# Designing an antibody Fv against a bacterial YHS domain-containing protein

The target, a bacterial YHS domain-containing protein: MADPILNECINPTCPFSGKPVEPDSLTFYRGHTVGFCNPGCRDKFAANPDEFPDAKALFDDHIGDTFE

The starting Fv, numbered sequentially along each chain: VH: QVQLQQSGPRLVRPSQTLSLTCAISGDSISKAWASSSWIRQSPSRGLEWLGRTSLRIRWVNDYAVSVKSRITVNPDTSRNQFTLQLNSVTPEDTALYYCARRVVSSGGPPKSYWGQGTLVTVSS VL: QSALTQPASVSGSPGQSITISCTGTSSDIGGYDYVSWYQQHPDKAPKVLLYDVSKRLSGVSSRFSGSKSGNTASLTISGLQAEDQADYHCSSRTSDKTRVFGGGTKLTVL

This is the structural model for those sequences.
Amino acid sequence: MADPILNECINPTCPFSGKPVEPDSLTFYRGHTVGFCNPGCRDKFAANPDEFPDAKALFDDHIGDTFE
Amino acid sequence: QVQLQQSGPRLVRPSQTLSLTCAISGDSISKAWASSSWIRQSPSRGLEWLGRTSLRIRWVNDYAVSVKSRITVNPDTSRNQFTLQLNSVTPEDTALYYCARRVVSSGGPPKSYWGQGTLVTVSS
Amino acid sequence: QSALTQPASVSGSPGQSITISCTGTSSDIGGYDYVSWYQQHPDKAPKVLLYDVSKRLSGVSSRFSGSKSGNTASLTISGLQAEDQADYHCSSRTSDKTRVFGGGTKLTVL
């Protein structure tokens, strides 16, 4: 399992805070590199994504490009 | 209130490049979690998605396979607009062209905005 | 030739329910839950009604609902009203991150 890379991160800002994504705050979600503003936000989402339905929806909609 | 205003020529000759502009007011093209797209509509082919530009860590483009060799969609952050360039046009590119923008935010459904449409005729 | 197949027309009377189908393949509708539906009145841009198969955009009446089974997605409009008379388009993501549309369905309210 390779470490996540900032250049592959699909989101520009943290879904919790709206602050810029930081390189030490990346993880994988549904086969994509996703990012957060700090390691705490990354860790809480990674531990249980289902507890954060709004953040999941942001990632899922962004991954899917669901209309247009 | 966000609005998309289209501009560009209405007649283009075969083999030339079709260039259209979509100006955004009421929001920034660099808004996080947003994407900007071009869609066209013709009687023979209906609606066709052409391509999209979106800001991730950097600008990323996705293009329909049918036009991928000829299309470029570019953001212009200084003018708060995005453009369509379609090279080497033929009469089959005659269509009503729309720009569209999708904005995703937490706590609610995405918001969708469309330009007014530009009818482009490709003819000698 | 549209990538997704829709009936060319559908009609119904005020108060009835109608369903518009959208059939694709395992490489689009069958493989992804990224189906959208658009309403288009004459001389207007399309308006997104539903995304992700069944989710409504803000301000869209609950009379509009969506579902899919296998390679076929469906838009159901209950309690038909005169203003529902329009063209309806479906769209889906494909396996290469592009999108395809159906050919459109003209709904007539009689």
């Amino acid at each position: 399992m390779a470490d996540p890379i900032l250049n592959e991160c699909i989101n520009p800002t943290c879904p919790f805070s709206g602050k810029p994504v930081e390189p030490d705050s990346l993880t994988f979600y549904r086969g994509h590199t996703v990012g957060f503003c700090n390691p705490g936000c990354r860790d809480k989402f990674a531990a249980n994504p289902d507890e954060f339905p709004d953040a999941k929806a942001l990632f899922d909609d962004h991954i899917g490009d669901t209309f247009e | 209130q966000v609005q998309l205003q289209q501009s560009g020529p209405r007649l283009v000759r075969p083999s030339q490049t079709l260039s259209l502009t979509c100006a955004i007011s009421g929001d920034s093209i660099s808004k996080a979690w947003a994407s900007s797209s071009w869609i066209r509509q013709s009687p023979s082919r209906g609606l066709e998605w052409l391509g999209r530009t979106s800001l991730r860590i950097r600008w990323v483009n996705d293009y329909a396979v049918s036009v991928k060799s000829r299309i470029t969609v570019n953001p212009d952050t200084s003018r708060n607009q995005f453009t369509l360039q379609l090279n080497s046009v033929t009469p089959e590119d005659t269509a009503l062209y729309y720009c569209a923008r999708r904005v995703v935010s937490s706590g609610g459904p995405p918001k969708s905005y469309w330009g007014q449409g530009t009818l482009v005729t490709v003819s000698s | 030739q549209s990538a997704l197949t829709q009936p060319a027309s559908v009609s119904g009377s005020p108060g009835q329910s109608i369903t518009i189908s959208c059939t694709g393949t395992s490489s689009d509708i069958g493989g992804y839950d990224y189906v959208s539906w658009y309403q288009q009145h004459p001389d207007k841009a399309p308006k997104v009604l539903l995304y992700d198969v069944s989710k409504r955009l803000s301000g869209v009446s609950s009379r509009f609902s969506g579902s899919k089974s296998g390679n076929t997605a469906s838009l159901t409009i209950s309690g038909l009203q005169a203003e529902d008379q329009a063209d309806y388009h479906c769209s889906s993501r494909t396996s290469d991150k592009t999108r395809v549309f159906g050919g459109g369905t003209k709904l007539t309210v009689l």

All structures and outcomes here are computed predictions, not laboratory measurements.

## 1. VH W33F/P110V and VL R93Y

What happens when VH W33F/P110V and VL R93Y change three loops at once?

Result: The mutant is predicted to impair binding. In the parent, VH W33 lies against target N11, L58, F59 and H62 and hydrogen-bonds to T13. VH P110 meets target F67, and VL R93 grazes target G64. The mutant cannot be placed reliably, so its contacts offer no explanation.

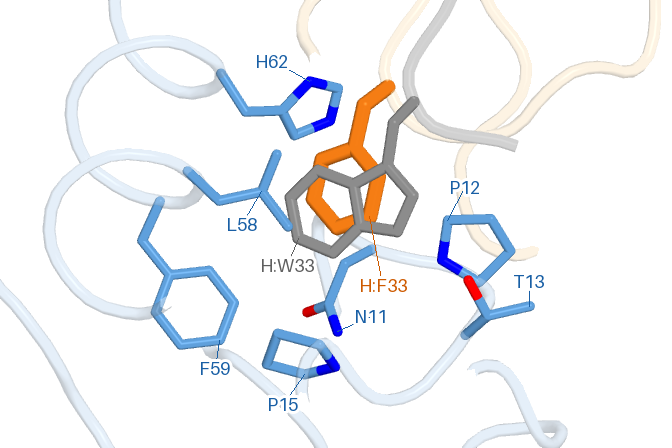
VH W33F near target N11, T13, L58, F59 and H62, with the old side chain gray, the new one orange and target residues blue. Throughout, dashed lines are the polar contacts of just the one model drawn; some don't hold up in repeat predictions, and the text doesn't count them.

## 2. VH I57L and VL S36I

How do two aliphatic swaps, VH I57L and VL S36I, fare?

Result: They are predicted to impair binding severely. VH I57 rests on target L6 and C9, while VL S36 hydrogen-bonds to the backbone of target T66. Isoleucine has no hydroxyl to make that bond, a possible cost, though the mutant has no dependable pose.

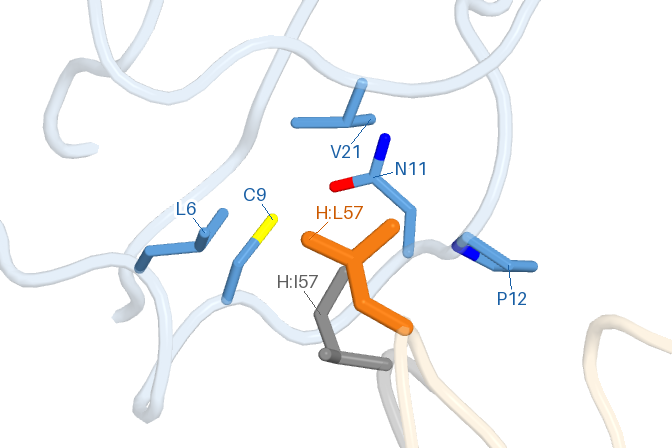
VH I57L beside target L6 and C9.

## 3. VH G107P and VL D52Q

What if VH G107P stiffens CDR-H3 while VL D52Q removes a charge?

Result: This pair is predicted to improve binding and is carried forward. VL D52 sits near target D61, acid against acid. Neutral glutamine instead hydrogen-bonds to that aspartate and touches target T66. VH 107 only brushes target D54 either way, although neighboring VH S106 gains a bond to the D54 backbone. Relief of repulsion is a plausible cause, but the proline may contribute.

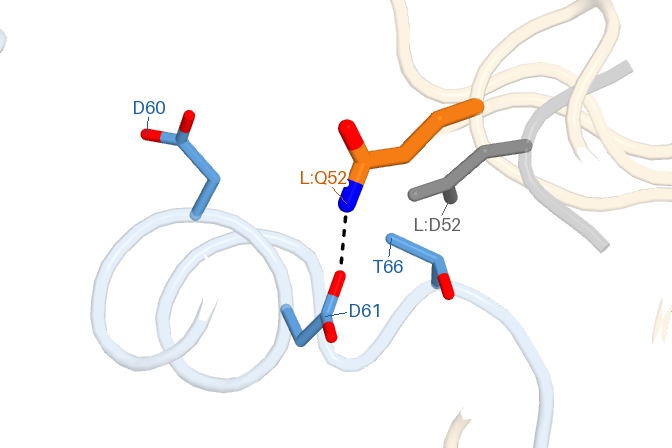
VL D52Q with target D60, D61 and T66.

## 4. VH W33Y and VL K97N

Does anything change with VH W33Y and VL K97N?

Result: Predicted binding is about the same, and the parent stays. Tyrosine at VH 33 keeps contact with target L58 and H62, loses F59, and hydrogen-bonds to N11 and the T13 backbone. VL 97 remains peripheral. Apparently another aromatic ring can stand in for tryptophan.

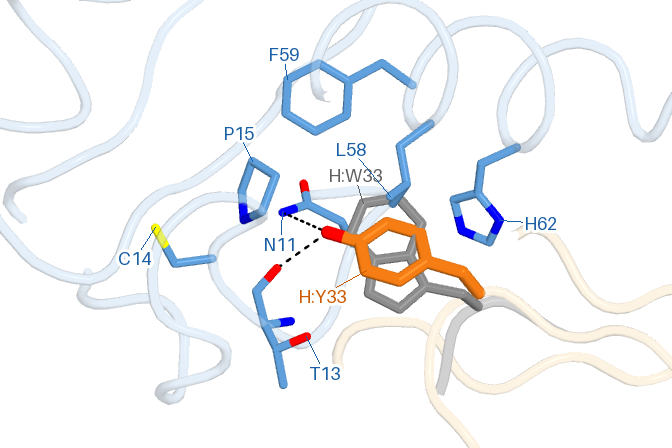
VH W33Y among target N11, T13, L58, F59 and H62.

## 5. VH W33F/V104A and VL D96S

What comes of three smaller side chains, VH W33F/V104A and VL D96S?

Result: Binding is predicted to improve, and this mutant becomes the parent. VH F33 keeps the packing against target N11, L58, F59 and H62 without the bond to T13, suggesting that the ring matters more than that bond. VH A104 largely withdraws from target L58 and D61, and VL 96 has no lasting contact. Elsewhere, VH L55 reaches target P12 and VH R56 pairs with target D65. No single swap can take the credit.

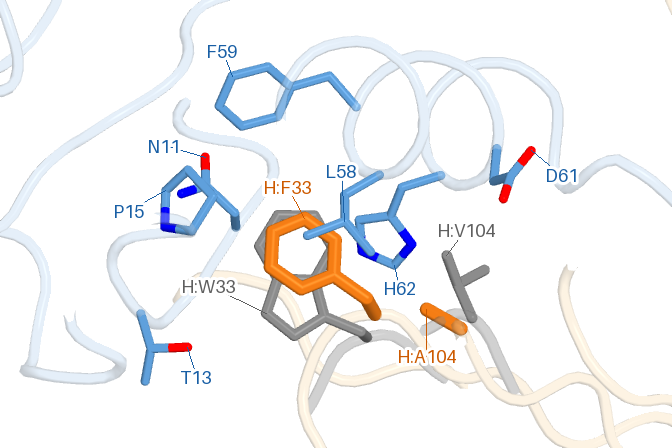
VH W33F/V104A with target N11, L58, F59, D61 and H62.

## 6. VH R52G/S112L

What follows when VH R52G/S112L strips one side chain away and enlarges another?

Result: The swaps leave predicted binding essentially unchanged, and neither is kept. VH 52 loses its salt bridge to target D65 and its bond to the E68 backbone, while VH 112 leaves target F67. New contacts may compensate, including VH D62 against target F67 and a salt bridge from VH R102 to target D61.

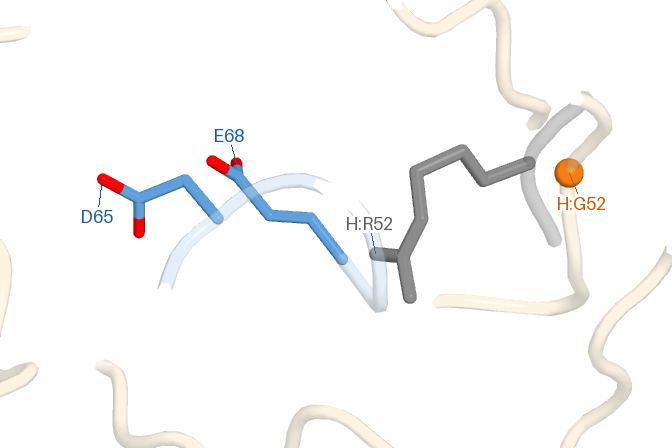
VH R52G beside target D65 and E68.

## 7. VH S37M/R52I/I57L

How does the target receive the more hydrophobic VH S37M/R52I/I57L?

Result: The combination is predicted to impair binding greatly. VH M37 loses serine's bond to the target E68 backbone, and VH I52 only grazes target D65. VH L57 keeps target L6 but trades C9 for N7, and the Fv shifts. Since the previous mutant tolerates losing VH R52, the missing salt bridge alone seems an insufficient explanation.

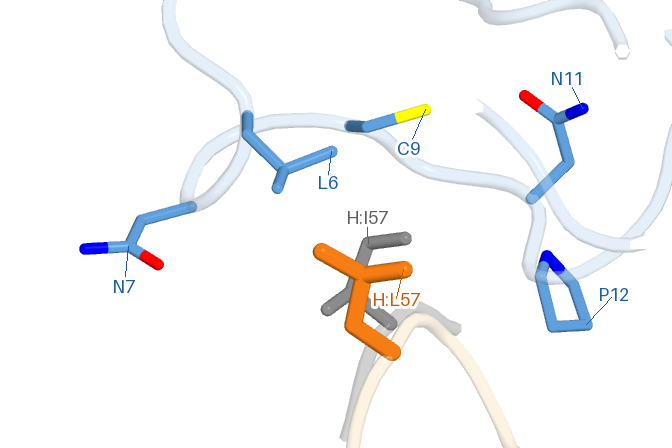
VH I57L with target L6, N7 and C9.

## 8. VH A34N/R56T and VL R99Y

What do you expect from VH A34N/R56T and VL R99Y?

Result: A large impairment of binding is predicted. In the parent, VH R56 pairs with target D65, VL R99 bonds to the backbone of target D65 and T66, and VH A34 skims target H62. Removing two positive charges beside the acidic tail could be costly, but no reliable pose emerges to confirm it.

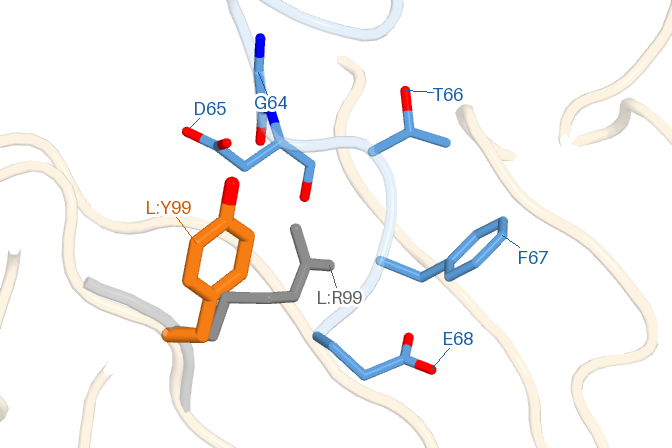
VL R99Y laid onto the parent's pose, beside target G64 through E68.

## 9. VH A34N/P107N and VL R99H

Where do VH A34N/P107N and VL R99H lead?

Result: These swaps are also predicted to impair binding sharply. Histidine is shorter than VL R99 and mostly neutral, so it may miss the backbone of target D65 and T66. VH P107 has only a glancing contact with target D54 to lose. The pose is uncertain, and both mutants at VL 99 share VH A34N, so the causes stay entangled.

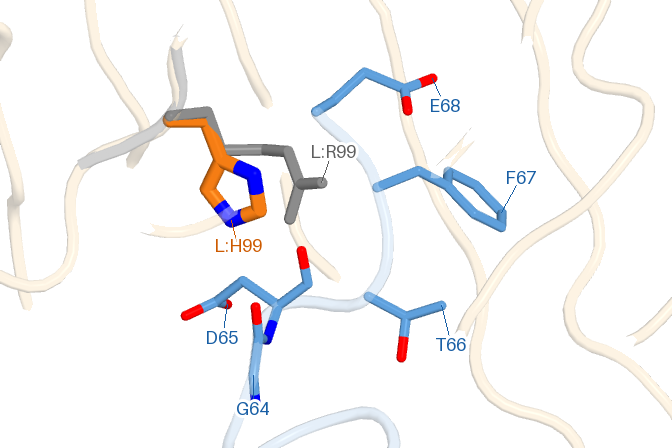
VL R99H overlaid on the parent's pose, near target G64 through E68.

## 10. VL Q52D/R93Y

What does a more negative light chain, VL Q52D/R93Y, do?

Result: It is predicted to impair binding strongly. Aspartate at VL 52 loses glutamine's hydrogen bonds to target D61 and T66. VL Y93 touches target T66 but gives up arginine's bond to the I63 backbone, and several VH contacts with target E68 disappear. This fits the idea that an acid is unwelcome here, without isolating it.

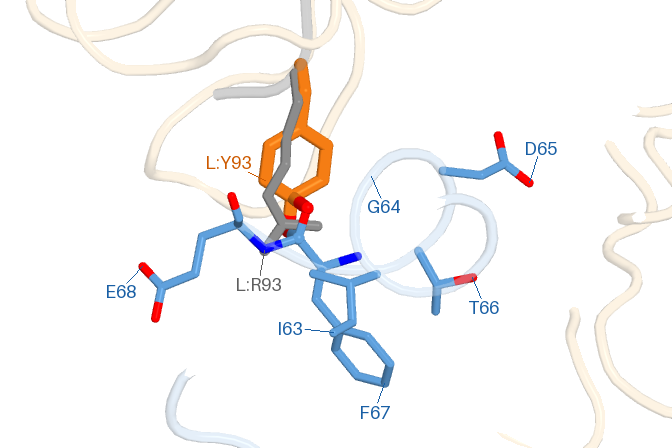
VL R93Y alongside target I63 through E68.

## 11. VH R52Q/G108T

What about two neutral polar side chains, VH R52Q/G108T?

Result: The mutant is predicted to improve binding and takes over as parent. VH Q52 replaces the salt bridge to target D65 with a backbone hydrogen bond and lies against F67. The tail's contacts reorganize: VH W49 moves from target E68 to F67, VH S35 bonds to target D65, and VH R56 to the target T66 backbone. VH T108 makes no lasting contact, though it could act indirectly.

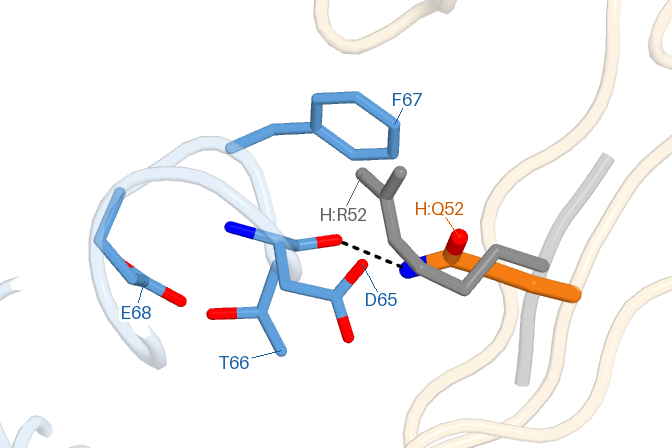
VH R52Q with target D65 through E68.

## 12. VH P110Y and VL Y51F

How do the aromatic swaps VH P110Y and VL Y51F play out?

Result: Predicted binding is heavily impaired. Local contacts explain little, as VH 110 still meets target D61 and VL 51 still grazes it. Farther off, VH W49 and Q52 both lose target F67, and VH Q52 loses its backbone bond. Replacing the proline may reshape CDR-H3 and disturb the tail's seating.

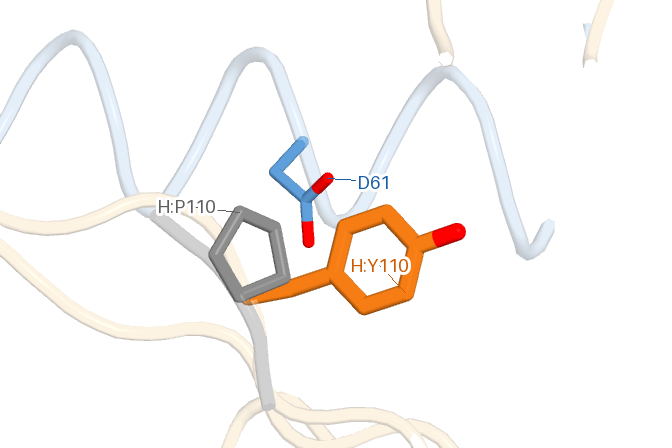
VH P110Y next to target D61.

## 13. VH F33Y/R56Y and VL R93M

What is the net effect of VH F33Y/R56Y and VL R93M?

Result: Together they are predicted to impair binding severely. VH Y33 adds hydrogen bonds to target N11 and the T13 backbone. However, VH Y56 loses arginine's salt bridge to target E68 and bond to T66, and VL M93 cannot bond to the backbone of target I63 and F67. Since mutant 4 tolerates VH Y33, the lost arginines are the likelier cause.

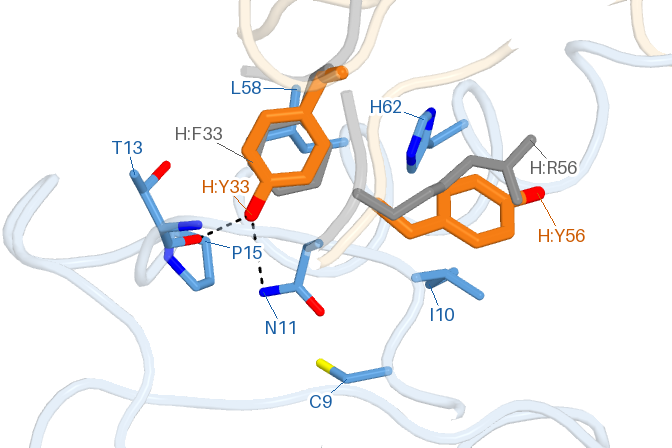
VH F33Y/R56Y among target I10, N11, T13, L58 and H62.

## 14. VH A32S/A34F and VL T98V

How much do VH A32S/A34F and VL T98V matter, at three lightly engaged positions?

Result: They are predicted to impair binding greatly. In the parent, VH A32 rests on target P12, while VH A34 and VL T98 only skim target H62 and F67, respectively. Phenylalanine may be too bulky for VH 34, but without a trustworthy pose this remains a guess.

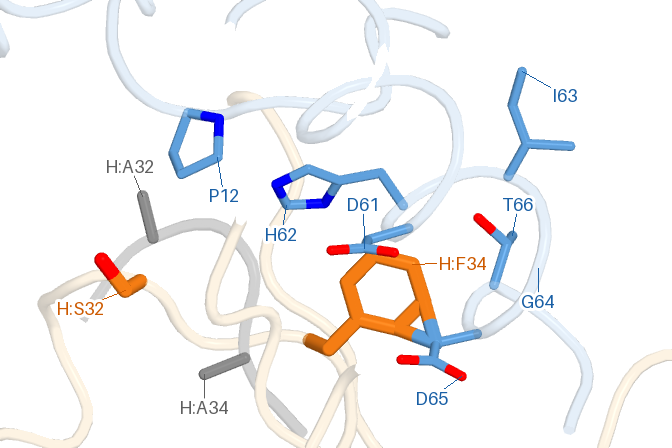
VH A32S/A34F near target P12 and D61 through T66.

## 15. VH R56Y and VL Y34N

What if VH R56Y adds one tyrosine while VL Y34N removes another?

Result: The prediction is a steep impairment of binding. VL Y34 hydrogen-bonds to target R30 and the D60 backbone and covers I63 and G64, a span asparagine probably cannot match. The swap at VH 56 removes the charge that pairs with target E68. The mutant's own placement is unresolved.

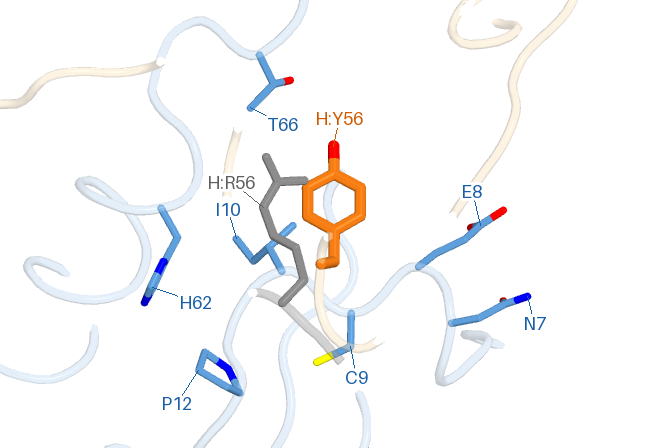
VH R56Y with target I10, H62 and T66.

## 16. VH Q52R and VL Y34L

How does restoring an arginine with VH Q52R combine with VL Y34L?

Result: The pair is predicted to impair binding. VH R52 regains its salt bridge to target D65, and the pose shifts, restoring older E68 contacts at the expense of F67 packing. VL L34 touches target G64 and T66 but loses both of tyrosine's hydrogen bonds. Either swap could be responsible.

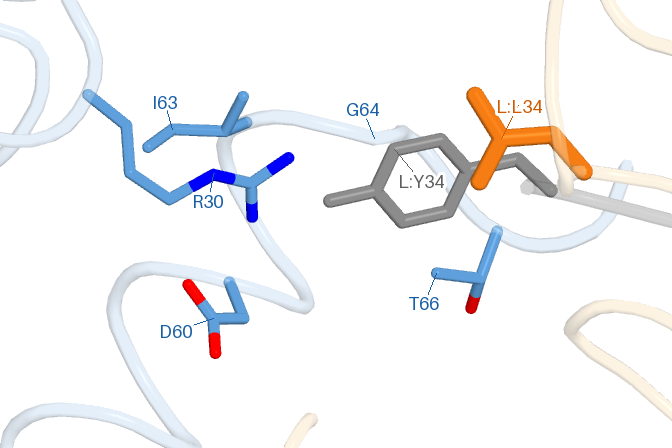
VL Y34L among target R30, D60, I63, G64 and T66.

## 17. VH L55D and VL Y51L

Which way do VH L55D and VL Y51L move the design?

Result: This mutant is predicted to impair binding by a wide margin. VH L55 sits against target P12, which aspartate scarcely reaches, while VL 51 stays marginal to target D61. A charge probably suits the nonpolar proline ring poorly, although with contacts gained elsewhere, the size of the loss is not well explained.

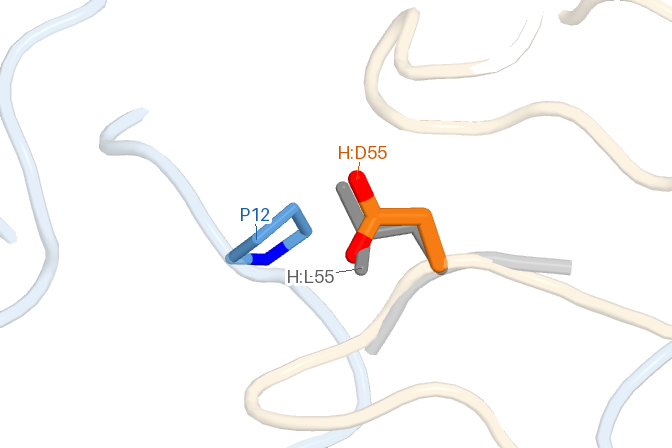
VH L55D beside target P12.

## The best design

Mutant 11 is the best overall and is predicted to bind far better than the start. It carries VH W33F/R52Q/V104A/G107P/G108T and VL D52Q/D96S, and its interface is modelled with confidence.

Its sequence: VH: QVQLQQSGPRLVRPSQTLSLTCAISGDSISKAFASSSWIRQSPSRGLEWLGQTSLRIRWVNDYAVSVKSRITVNPDTSRNQFTLQLNSVTPEDTALYYCARRVASSPTPPKSYWGQGTLVTVSS VL: QSALTQPASVSGSPGQSITISCTGTSSDIGGYDYVSWYQQHPDKAPKVLLYQVSKRLSGVSSRFSGSKSGNTASLTISGLQAEDQADYHCSSRTSSKTRVFGGGTKLTVL

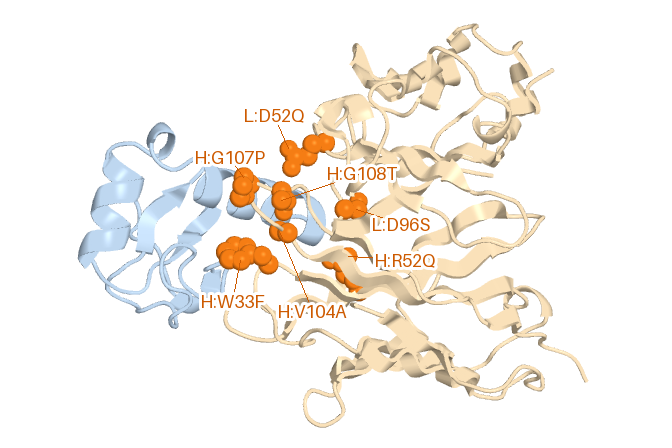
The whole final complex, with the target pale blue, the binder pale orange and side chains that differ from the start as orange spheres.

## What this target wants from a binder

Because every mutant combines swaps, preferences at single positions are inferences. The predictions favor an aromatic ring at VH 33 against target N11, L58, F59 and H62, and phenylalanine suffices. Nearby, they favor nonpolar contacts, with VH L55 on target P12 and VH I57 on target L6 and C9.

Along the acidic stretch from target D60 to E68, the predictions favor positive charges and hydrogen-bond donors. Arginines at VH 56, VH 102 and VL 99 supply salt bridges, VL R93 holds the backbone, and VL Y34 links target R30 and D60. Neutral glutamine is favored at position 52 of both chains, with VH Q52 joining VH W49 around target F67.

Predicted binding is poorer in mutants that put an acid at VL 52 or VH 55, enlarge VH A34, or replace VH R56, VH I57, VH P110, VL Y34, VL Y51, VL R93 or VL R99. The predictions therefore favor keeping the nonpolar patch closely fitted and the partners of the acidic tail in place.